The target is a CBS domain-containing protein from Nitrospirota, represented by this sequence: MVTVGQIMTRHIVQLDAGTSAIDAAKLMKAHKIGSVLVKRDDDIVGIVTEPDIVRKVVGTDRVPYFIPVEDIMSSPVVGIDEQRPITEAADLMEQHGTRHLAVFRRGRIVGILSVRDLLHPVSIDEF

The starting binder is an antibody Fv: VH: QVQLVQSGAEVKKPGASVKVSCKAFGYNILFVRIHWVRQAPGQGLEWVGWIWIANGNTNYAQKFQGRVTMTRDTSISTAYMELSRLRSDDTAVYYCARTNNLGNAPVIWGQGTMVTVSS VL: DIQMTQSPSSVSASVGDRVTIACRASESISDDLNWYQQRPGKAPQLLIYAASNLYSGVPSRFSGSGSGTDFTLTINSLQPEDFATYYCQQDYDDFYTFGGGTKLEIK

In silico complex, binder last:
């Protein structure tokens, strides 16, 4: 049984809720990641993804410098415990209409799981 | 900023039950714990248990097993603690406290609810 | 259950003094130890998390140290607002045990 913790992305980047969508995109490029966590105070309150930027910023009349990530994030965060099977993660993504989950260990976020992680749970060399 | 507001003071007789509420105000967050901590007059803090808001899973101090029930209603951002078969030594201020999802420590505390058990 | 023992139970001190409060766990809790301040009639407030990390907005005169079983809270120049009760609390397991508290009184 493959668990969420075995395949999750552990390299997570956080940014403040007031951070612009442009700055979020720059962070995604710099860290070579497709999603970032959005923090308000000491809470992770959302997830912003590359599709969020394309659909909710580029397709609008608003100037990207003035669109904070809190306006385009998926919120509240949908999460799963790292010890759960990846089949449960897939069901949860479908149930909530999300392609990303926050991964928790004992009440704290330790990673992000994407639908891409579910499709390639281990390196191709293991086929 | 998130705030926790608790229900008002209660006076109960021995053998009764009490249900204290803890309503969260501010932004919506589900993947956190609400802890319940009590303090008898002139005494220290005593951990009662926690509830994980997202799924309702609980963990209770052994001393309260079988007498405490923690629940929540996410539609109204409210957690509850019910304590049954009350005795005089259950007289205390009952606090709810919420963690953030970056660490384990309770950081946001309610104002407390005084529960008095007397005959 | 992990038991938390605080000492002293009370201490008298003057403004400007340095005060040290100890907390001992019955078994190793790594650095999973928090410190709280409680003023009379108020809810507790977090001071220190993970043994030594100062929580946001807490004055730098507060510091924590230790790991394993022995932990210390230090207040380096007491101010009038620091006269309160202090609690340690472990979060190493799913049972969040508090110490018995240390009451800091004005001399």
């Amino acid at each position: 049984m493959v668990t969420v913790g075995q395949i999750m992305t552990r390299h997570i980047v956080q940014l403040d809720a007031g951070t612009s969508a442009i700055d979020a995109a720059k962070l995604m490029k710099a860290h070579k990641i497709g999603s970032v966590l959005v923090k308000r105070d000491d809470d992770i309150v959302g997830i912003v993804t590359e599709p969020d930027i394309v659909r909710k910023v580029v397709g609008t009349d608003r100037v990207p410098y003035f669109i904070p990530v809190e306006d385009i994030m998926s919120s509240p965060v949908v999460g799963i415990d790292e010890q759960r099977p990846i089949t449960e993660a897939a069901d949860l993504m479908e149930q909530h209409g999300t392609r990303h989950l926050a991964v928790f260990r004992r009440g704290r976020i330790v990673g992000i799981l994407s639908v891409r992680d579910l499709l390639h749970p281990v390196s191709i060399d293991e086929f | 900023q998130v705030q926790l507001v608790q229900s008002g003071a209660e006076v109960k007789k021995p053998g009764a039950s009490v249900k204290v509420s803890c309503k969260a105000f501010g932004y919506n967050i589900l993947f956190v714990r609400i802890h319940w901590v009590r303090q008898a007059p002139g005494q220290g803090l005593e951990w009662v248990g926690w509830i994980w808001i997202a799924n309702g899973n609980t963990n209770y101090a052994q001393k309260f097993q079988g007498r405490v029930t923690m629940t929540r209603d996410t539609s109204i951002s409210t957690a509850y603690m019910e304590l049954s078969r009350l005795r005089s030594d259950d007289t205390a201020v009952y606090y709810c406290a919420r963690t953030n999802n970056l660490g384990n420590a309770p950081v946001i505390w309610g104002q407390g609810t005084m529960v008095t058990v007397s005959s | 259950d992990i038991q938390m023992t605080q000492s002293p139970s009370s201490v008298s001190a003057s403004v400007g003094d340095r005060v040290t409060i100890a907390c001992r766990a019955s078994e190793s809790i790594s650095d999973d130890l928090n410190w709280y301040q409680q003023r009379p009639g108020k809810a507790p407030q977090l001071l220190i998390y993970a043994a030594s990390n100062l929580y946001s907005g807490v004055p730098s005169r507060f510091s924590g140290s230790g790991s394993g079983t022995d932990f210390t809270l230090t207040i380096n120049s007491l101010q009038p607002e620091d006269f309160a009760t202090y609690y340690c609390q472990q979060d190493y397991d799913d049972f969040y045990t508090f110490g018995g508290g240390t009451k800091l009184e004005i001399k």

The modelled site comprises target strand residues R40, D43, I44, V45, G79, F104, R105, R108 and I109, together with loop residues D41, D42, V77, V78, R106 and G107. Binder residues are marked heavy or light and numbered sequentially along each chain, not by an antibody convention. All structures and binding outcomes come from computed models, not from measurement. Each candidate is compared with the baseline, the best design so far, which is initially the starting Fv.

## Heavy Y27F/F31K

Heavy Y27F/F31K is predicted to impair binding, and the starting Fv remains the baseline. Both edits lie in CDR-H1, where one removes a hydroxyl and the other exchanges an aromatic ring for a flexible cation. Neither design can be placed reliably on the target, so contacts cannot explain the difference.

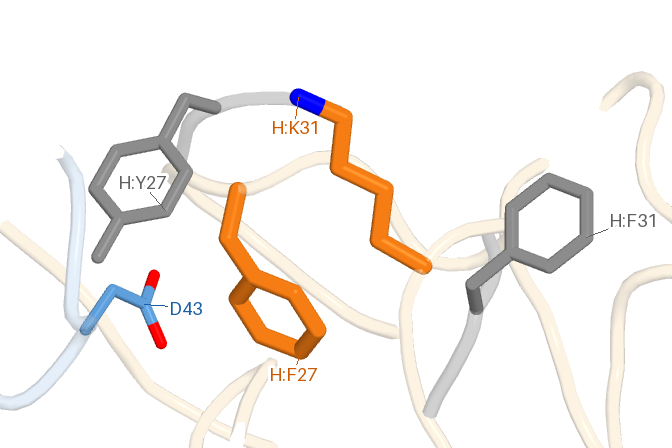
Heavy Y27F/F31K is shown near target D43, with the old binder laid onto the new pose, old side chains in gray, new ones in orange and the target in blue. The close-ups each come from a single predicted structure, whose polar contacts are dashed; the text follows the consensus of the predictions, so the two can differ.

## Heavy L102D, light D91T

The candidate with heavy L102D/light D91T scores below the baseline and is set aside. CDR-H3 gains a negative charge in place of a hydrophobic side chain, while CDR-L3 loses one. The binding geometry is again uncertain, leaving the cause unresolved.

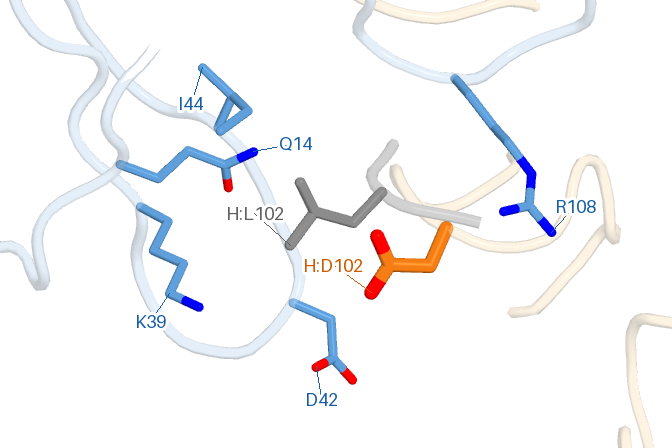
Heavy L102D is shown with target Q14, K39, D42, I44 and R108.

## Heavy F31Y/N104Q

Heavy F31Y/N104Q is predicted to improve binding and becomes the baseline. The complex now has a well-defined pose. In CDR-H1, heavy Y31 rests against target V77, V78, G79 and F104 and hydrogen-bonds to the G79 backbone, while heavy Q104 in CDR-H3 hydrogen-bonds to target R106. Tyrosine plausibly suits its patch because the ring covers nonpolar surface and the hydroxyl can satisfy a backbone polar group, although the two edits' contributions are not separated.

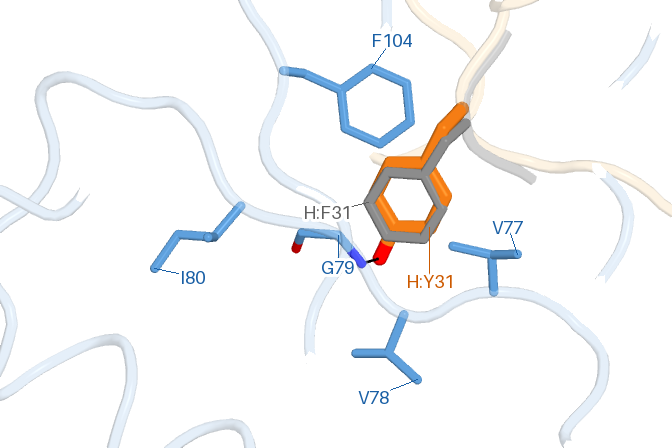
Heavy F31Y is shown with target V77, V78, G79, I80 and F104.

## Light Y92M

With light Y92M, predicted affinity rises, and the edit is carried forward. This CDR-L3 residue hydrogen-bonds to target R106 through its backbone, whether it is tyrosine or methionine. Elsewhere, heavy L102 loses contact with target K39. The gain belongs to this single edit, but the contacts do not account for it.

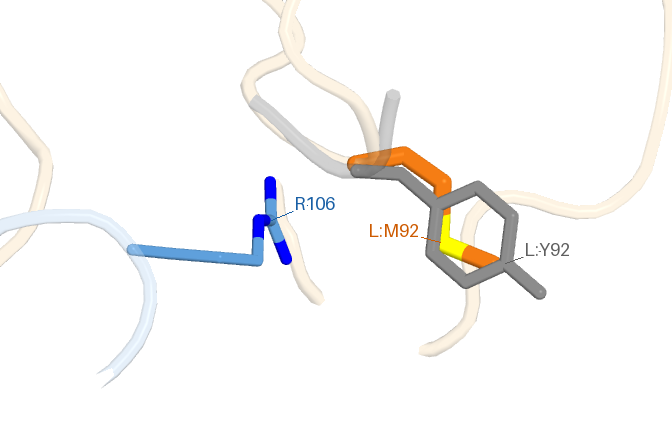
Light Y92M is shown beside target R106.

## Heavy I29V/L102Y

The heavy I29V/L102Y candidate is predicted to bind worse, so the baseline stands. Heavy V29 in CDR-H1 touches target D43 as isoleucine does. Heavy Y102 keeps the leucine's contacts with target D42 and I44 and adds D43. The larger ring may fit poorly beside these acidic residues, or the shorter valine may pack less well.

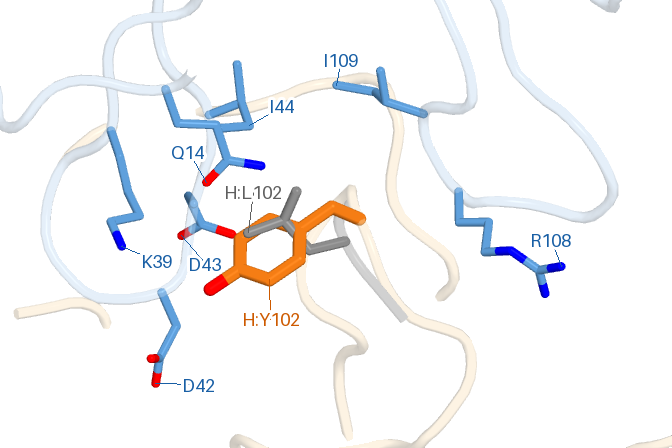
Heavy L102Y is shown among target residues including D42, D43 and I44.

## Heavy R33Y/Q104N

Heavy R33Y/Q104N is predicted to stabilize the complex, and both edits enter the baseline. In CDR-H1, heavy R33 lies against target R106, whereas its tyrosine replacement lies against G107. Removing a positive charge beside a target arginine may relieve repulsion. Heavy position 104 returns to asparagine, giving up the glutamine's hydrogen bonds to target R106 and R108 and only grazing them, which suggests that those bonds are dispensable here.

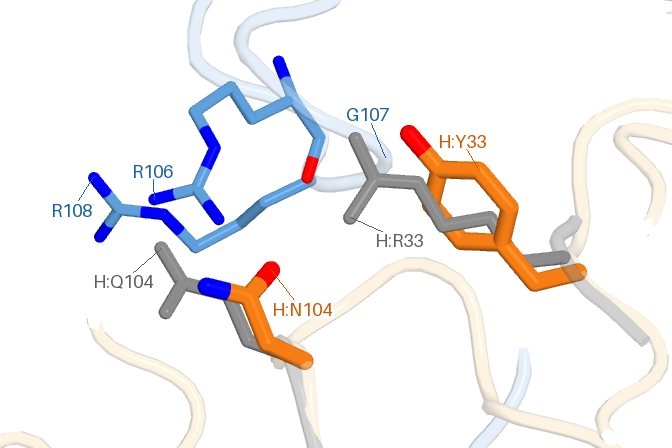
Heavy R33Y/Q104N is shown with target R106, G107 and R108.

## Heavy L102Y, light D91Y

Predicted affinity falls with heavy L102Y/light D91Y, and neither edit is kept. Heavy Y102 retains contact with target I44 and also reaches Q14, while light Y91 preserves the backbone hydrogen bond to target R106. Light D32 gains a salt bridge to that arginine, but heavy N101 loses its packing against target I109. The added bulk may disturb CDR-H3 at a cost that the new contacts do not repay.

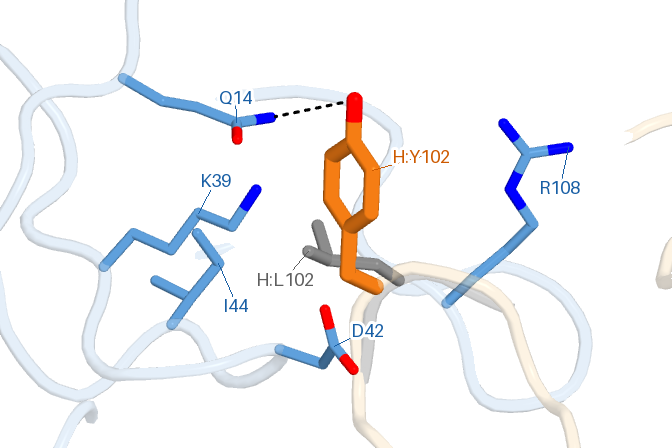
Heavy L102Y is shown with target Q14, K39, D42, I44 and R108.

## Heavy T99V, light D93L

Heavy T99V/light D93L scores far below the baseline and is discarded. Beforehand, heavy T99 in CDR-H3 has no consistent target contact, and light D93 in CDR-L3 bonds to target R106 through its backbone. Afterwards, no dependable pose emerges. Both edits replace polar side chains with hydrophobic ones and may act indirectly, by changing loop shape.

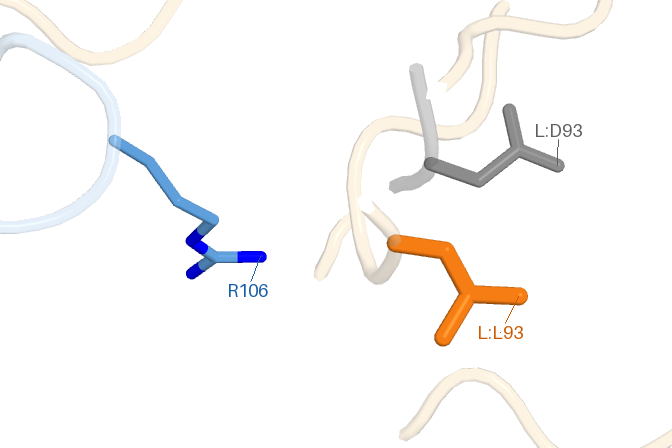
Light D93L is shown beside target R106.

## Heavy Y27N/N100G

Heavy Y27N/N100G is predicted to destabilize the complex, leaving the baseline unchanged. Heavy Y27 lies across target R40, D43 and V45, with hydrogen bonds to D41, D43 and the R40 backbone. Asparagine bonds to target R40 and D43 but lacks the ring's packing. In CDR-H3, heavy N100 touches target D42 and bonds to its backbone, whereas glycine only brushes the surface.

Heavy N101 trades contact with target I109 for D43, and heavy L102 and V107 pick up target K39 and D42, respectively. Lost aromatic packing and a more flexible loop may outweigh these additions.

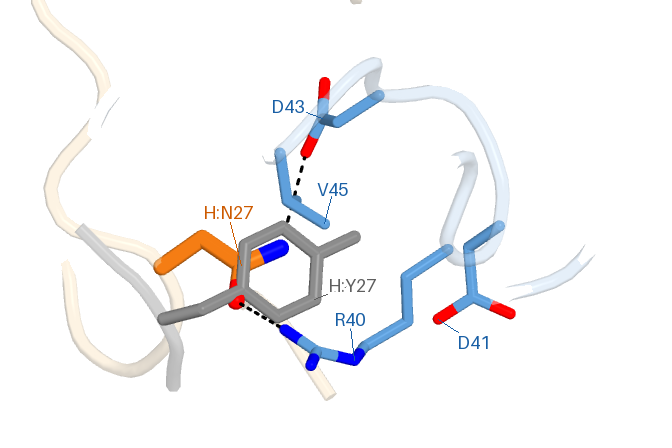
Heavy Y27N is shown with target R40, D41, D43 and V45.

## Heavy N100D/G103R

The heavy N100D/G103R candidate is predicted to bind better and becomes the baseline. Heavy G103 scarcely reaches target G107 and R108, but arginine there forms a salt bridge with target D42. Heavy D100 still touches D42, although it loses the hydrogen bond and brings a like charge close.

Heavy N101 gains hydrogen bonds to the backbones of target D42 and G107, and heavy L102 now meets D42. Lost in exchange are the bond from heavy Y27 to target D41 and the packing of heavy W52 and N101 against target F104 and I109, respectively. The salt bridge and new backbone bonds plausibly outweigh the costs, but neither edit is tested alone.

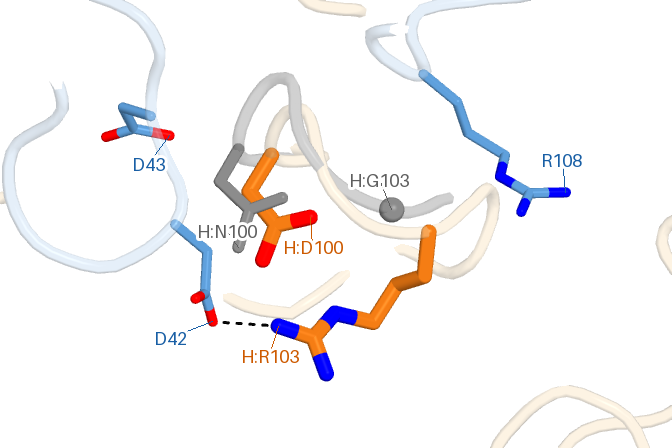
Heavy N100D/G103R is shown with target D42, D43 and R108.

## Heavy Y33I/L102V

Heavy Y33I/L102V is predicted to impair binding severely and is not retained. In the baseline, heavy Y33 now rests against target R106 and heavy L102 against target D42. The smaller, beta-branched replacements may fail to fill those spaces, though the candidate's placement is too uncertain to confirm this.

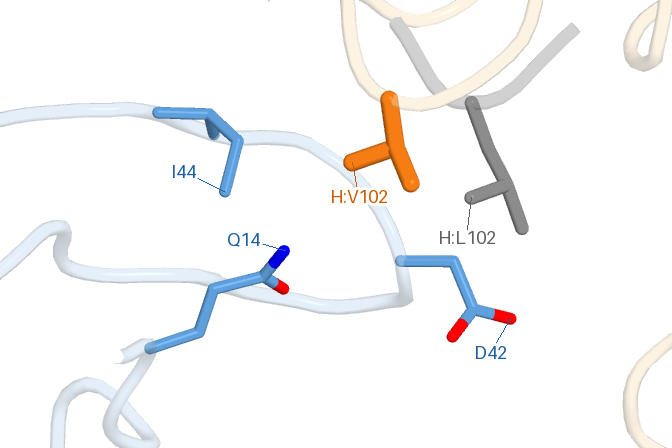
Heavy L102V is shown with target Q14, D42 and I44.

## Heavy Y27E, light D91Q

With heavy Y27E/light D91Q, predicted affinity falls sharply, and the baseline holds. Heavy Y27 covers target R40, D43 and V45, and light D91 bonds through its backbone to target R106, but the edited Fv has no reliable pose. Glutamate may be repelled by target D43 as well as lacking a ring, while glutamine removes a charge that may complement target R106.

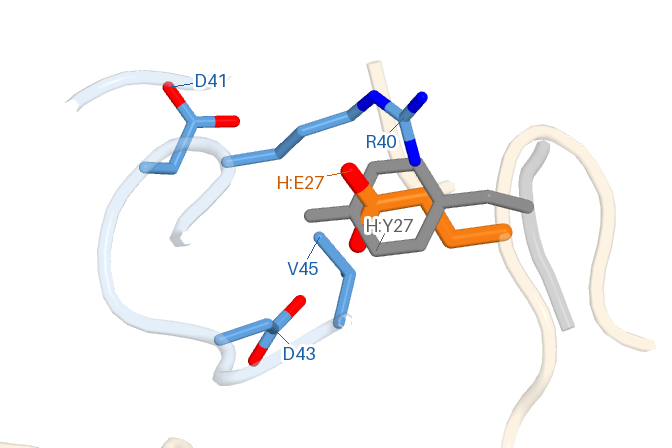
Heavy Y27E is shown with target R40, D41, D43 and V45, with the candidate laid onto the earlier design's pose.

## Heavy N101Y

Heavy N101Y is predicted to destabilize the complex greatly and is rejected. In the baseline, this CDR-H3 asparagine pairs its backbone with those of target D42 and I109, also bonds to the backbones of I44 and G107, and nestles against D43, I44 and F104. With tyrosine, the pose is no longer well defined. The ring is probably too large for this closely surrounded position and disrupts its hydrogen bonds.

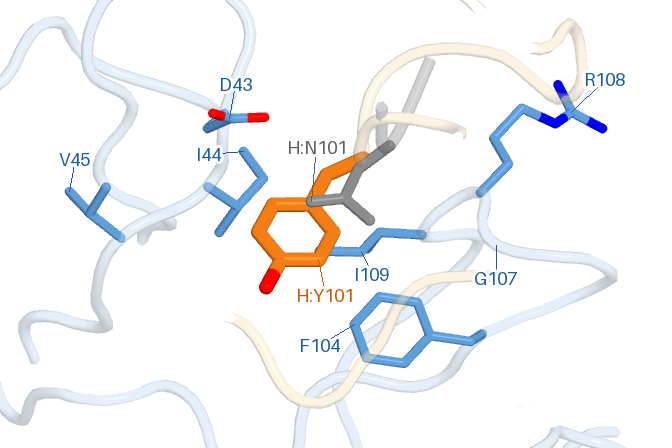
Heavy N101Y is shown among target residues including D43, I44, F104, G107 and I109.

## Heavy Y33F, light D91K

Heavy Y33F/light D91K scores far below the baseline and is dropped. Both original residues contact target R106, heavy Y33 by packing and light D91 through its backbone, whereas the candidate cannot be positioned with confidence. Lysine may repel the arginine, although loss of the tyrosine hydroxyl could also contribute.

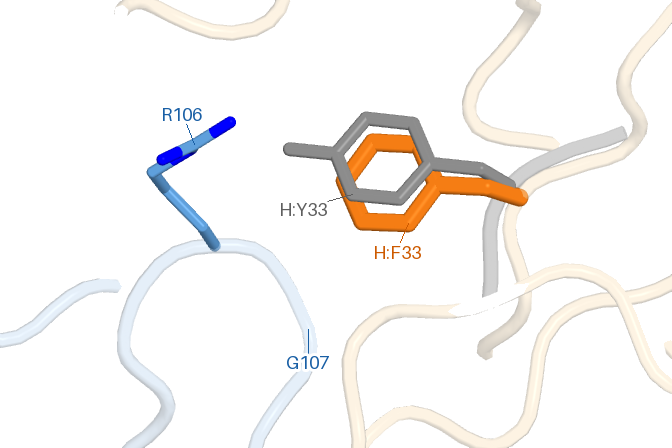
Heavy Y33F is shown with target R106 and G107, with the candidate laid onto the earlier design's pose.

## What the predictions favor

The best design carries heavy F31Y/R33Y/N100D/G103R and light Y92M. It has a confidently modelled interface and is predicted to bind far better than the starting Fv.

Its sequence is: VH: QVQLVQSGAEVKKPGASVKVSCKAFGYNILYVYIHWVRQAPGQGLEWVGWIWIANGNTNYAQKFQGRVTMTRDTSISTAYMELSRLRSDDTAVYYCARTDNLRNAPVIWGQGTMVTVSS VL: DIQMTQSPSSVSASVGDRVTIACRASESISDDLNWYQQRPGKAPQLLIYAASNLYSGVPSRFSGSGSGTDFTLTINSLQPEDFATYYCQQDMDDFYTFGGGTKLEIK

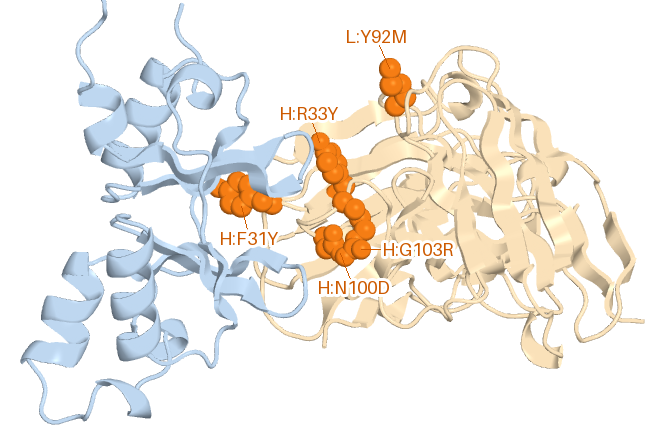
The whole complex is shown with the target in pale blue, the binder in pale orange and side chains that differ from the start as orange spheres.

The predictions favor a compact polar residue at heavy 101, where asparagine bonds to the target backbone in two separate segments. Around it they favor tyrosines in CDR-H1: heavy Y27 over target R40, D43 and V45, heavy Y31 on the nonpolar patch around V78 and F104, and heavy Y33 beside R106. Heavy W52 adds aromatic packing against target G107.

The preferred charges largely complement the site. Heavy R98 and R103 pair with target D43 and D42, respectively, and heavy D100 is accepted alongside R103. Target R106 is held by an acidic CDR-L3, through the backbones of light D91, M92 and D93, a salt bridge from light D94 and a hydrogen bond from light Y96. Methionine is preferred to tyrosine at light 92.

The clearest change to avoid is a bulky ring at heavy 101. The predictions also disfavor every candidate that replaces heavy Y27, Y33 or L102, or light D91 or D93, although that evidence comes entirely from paired edits.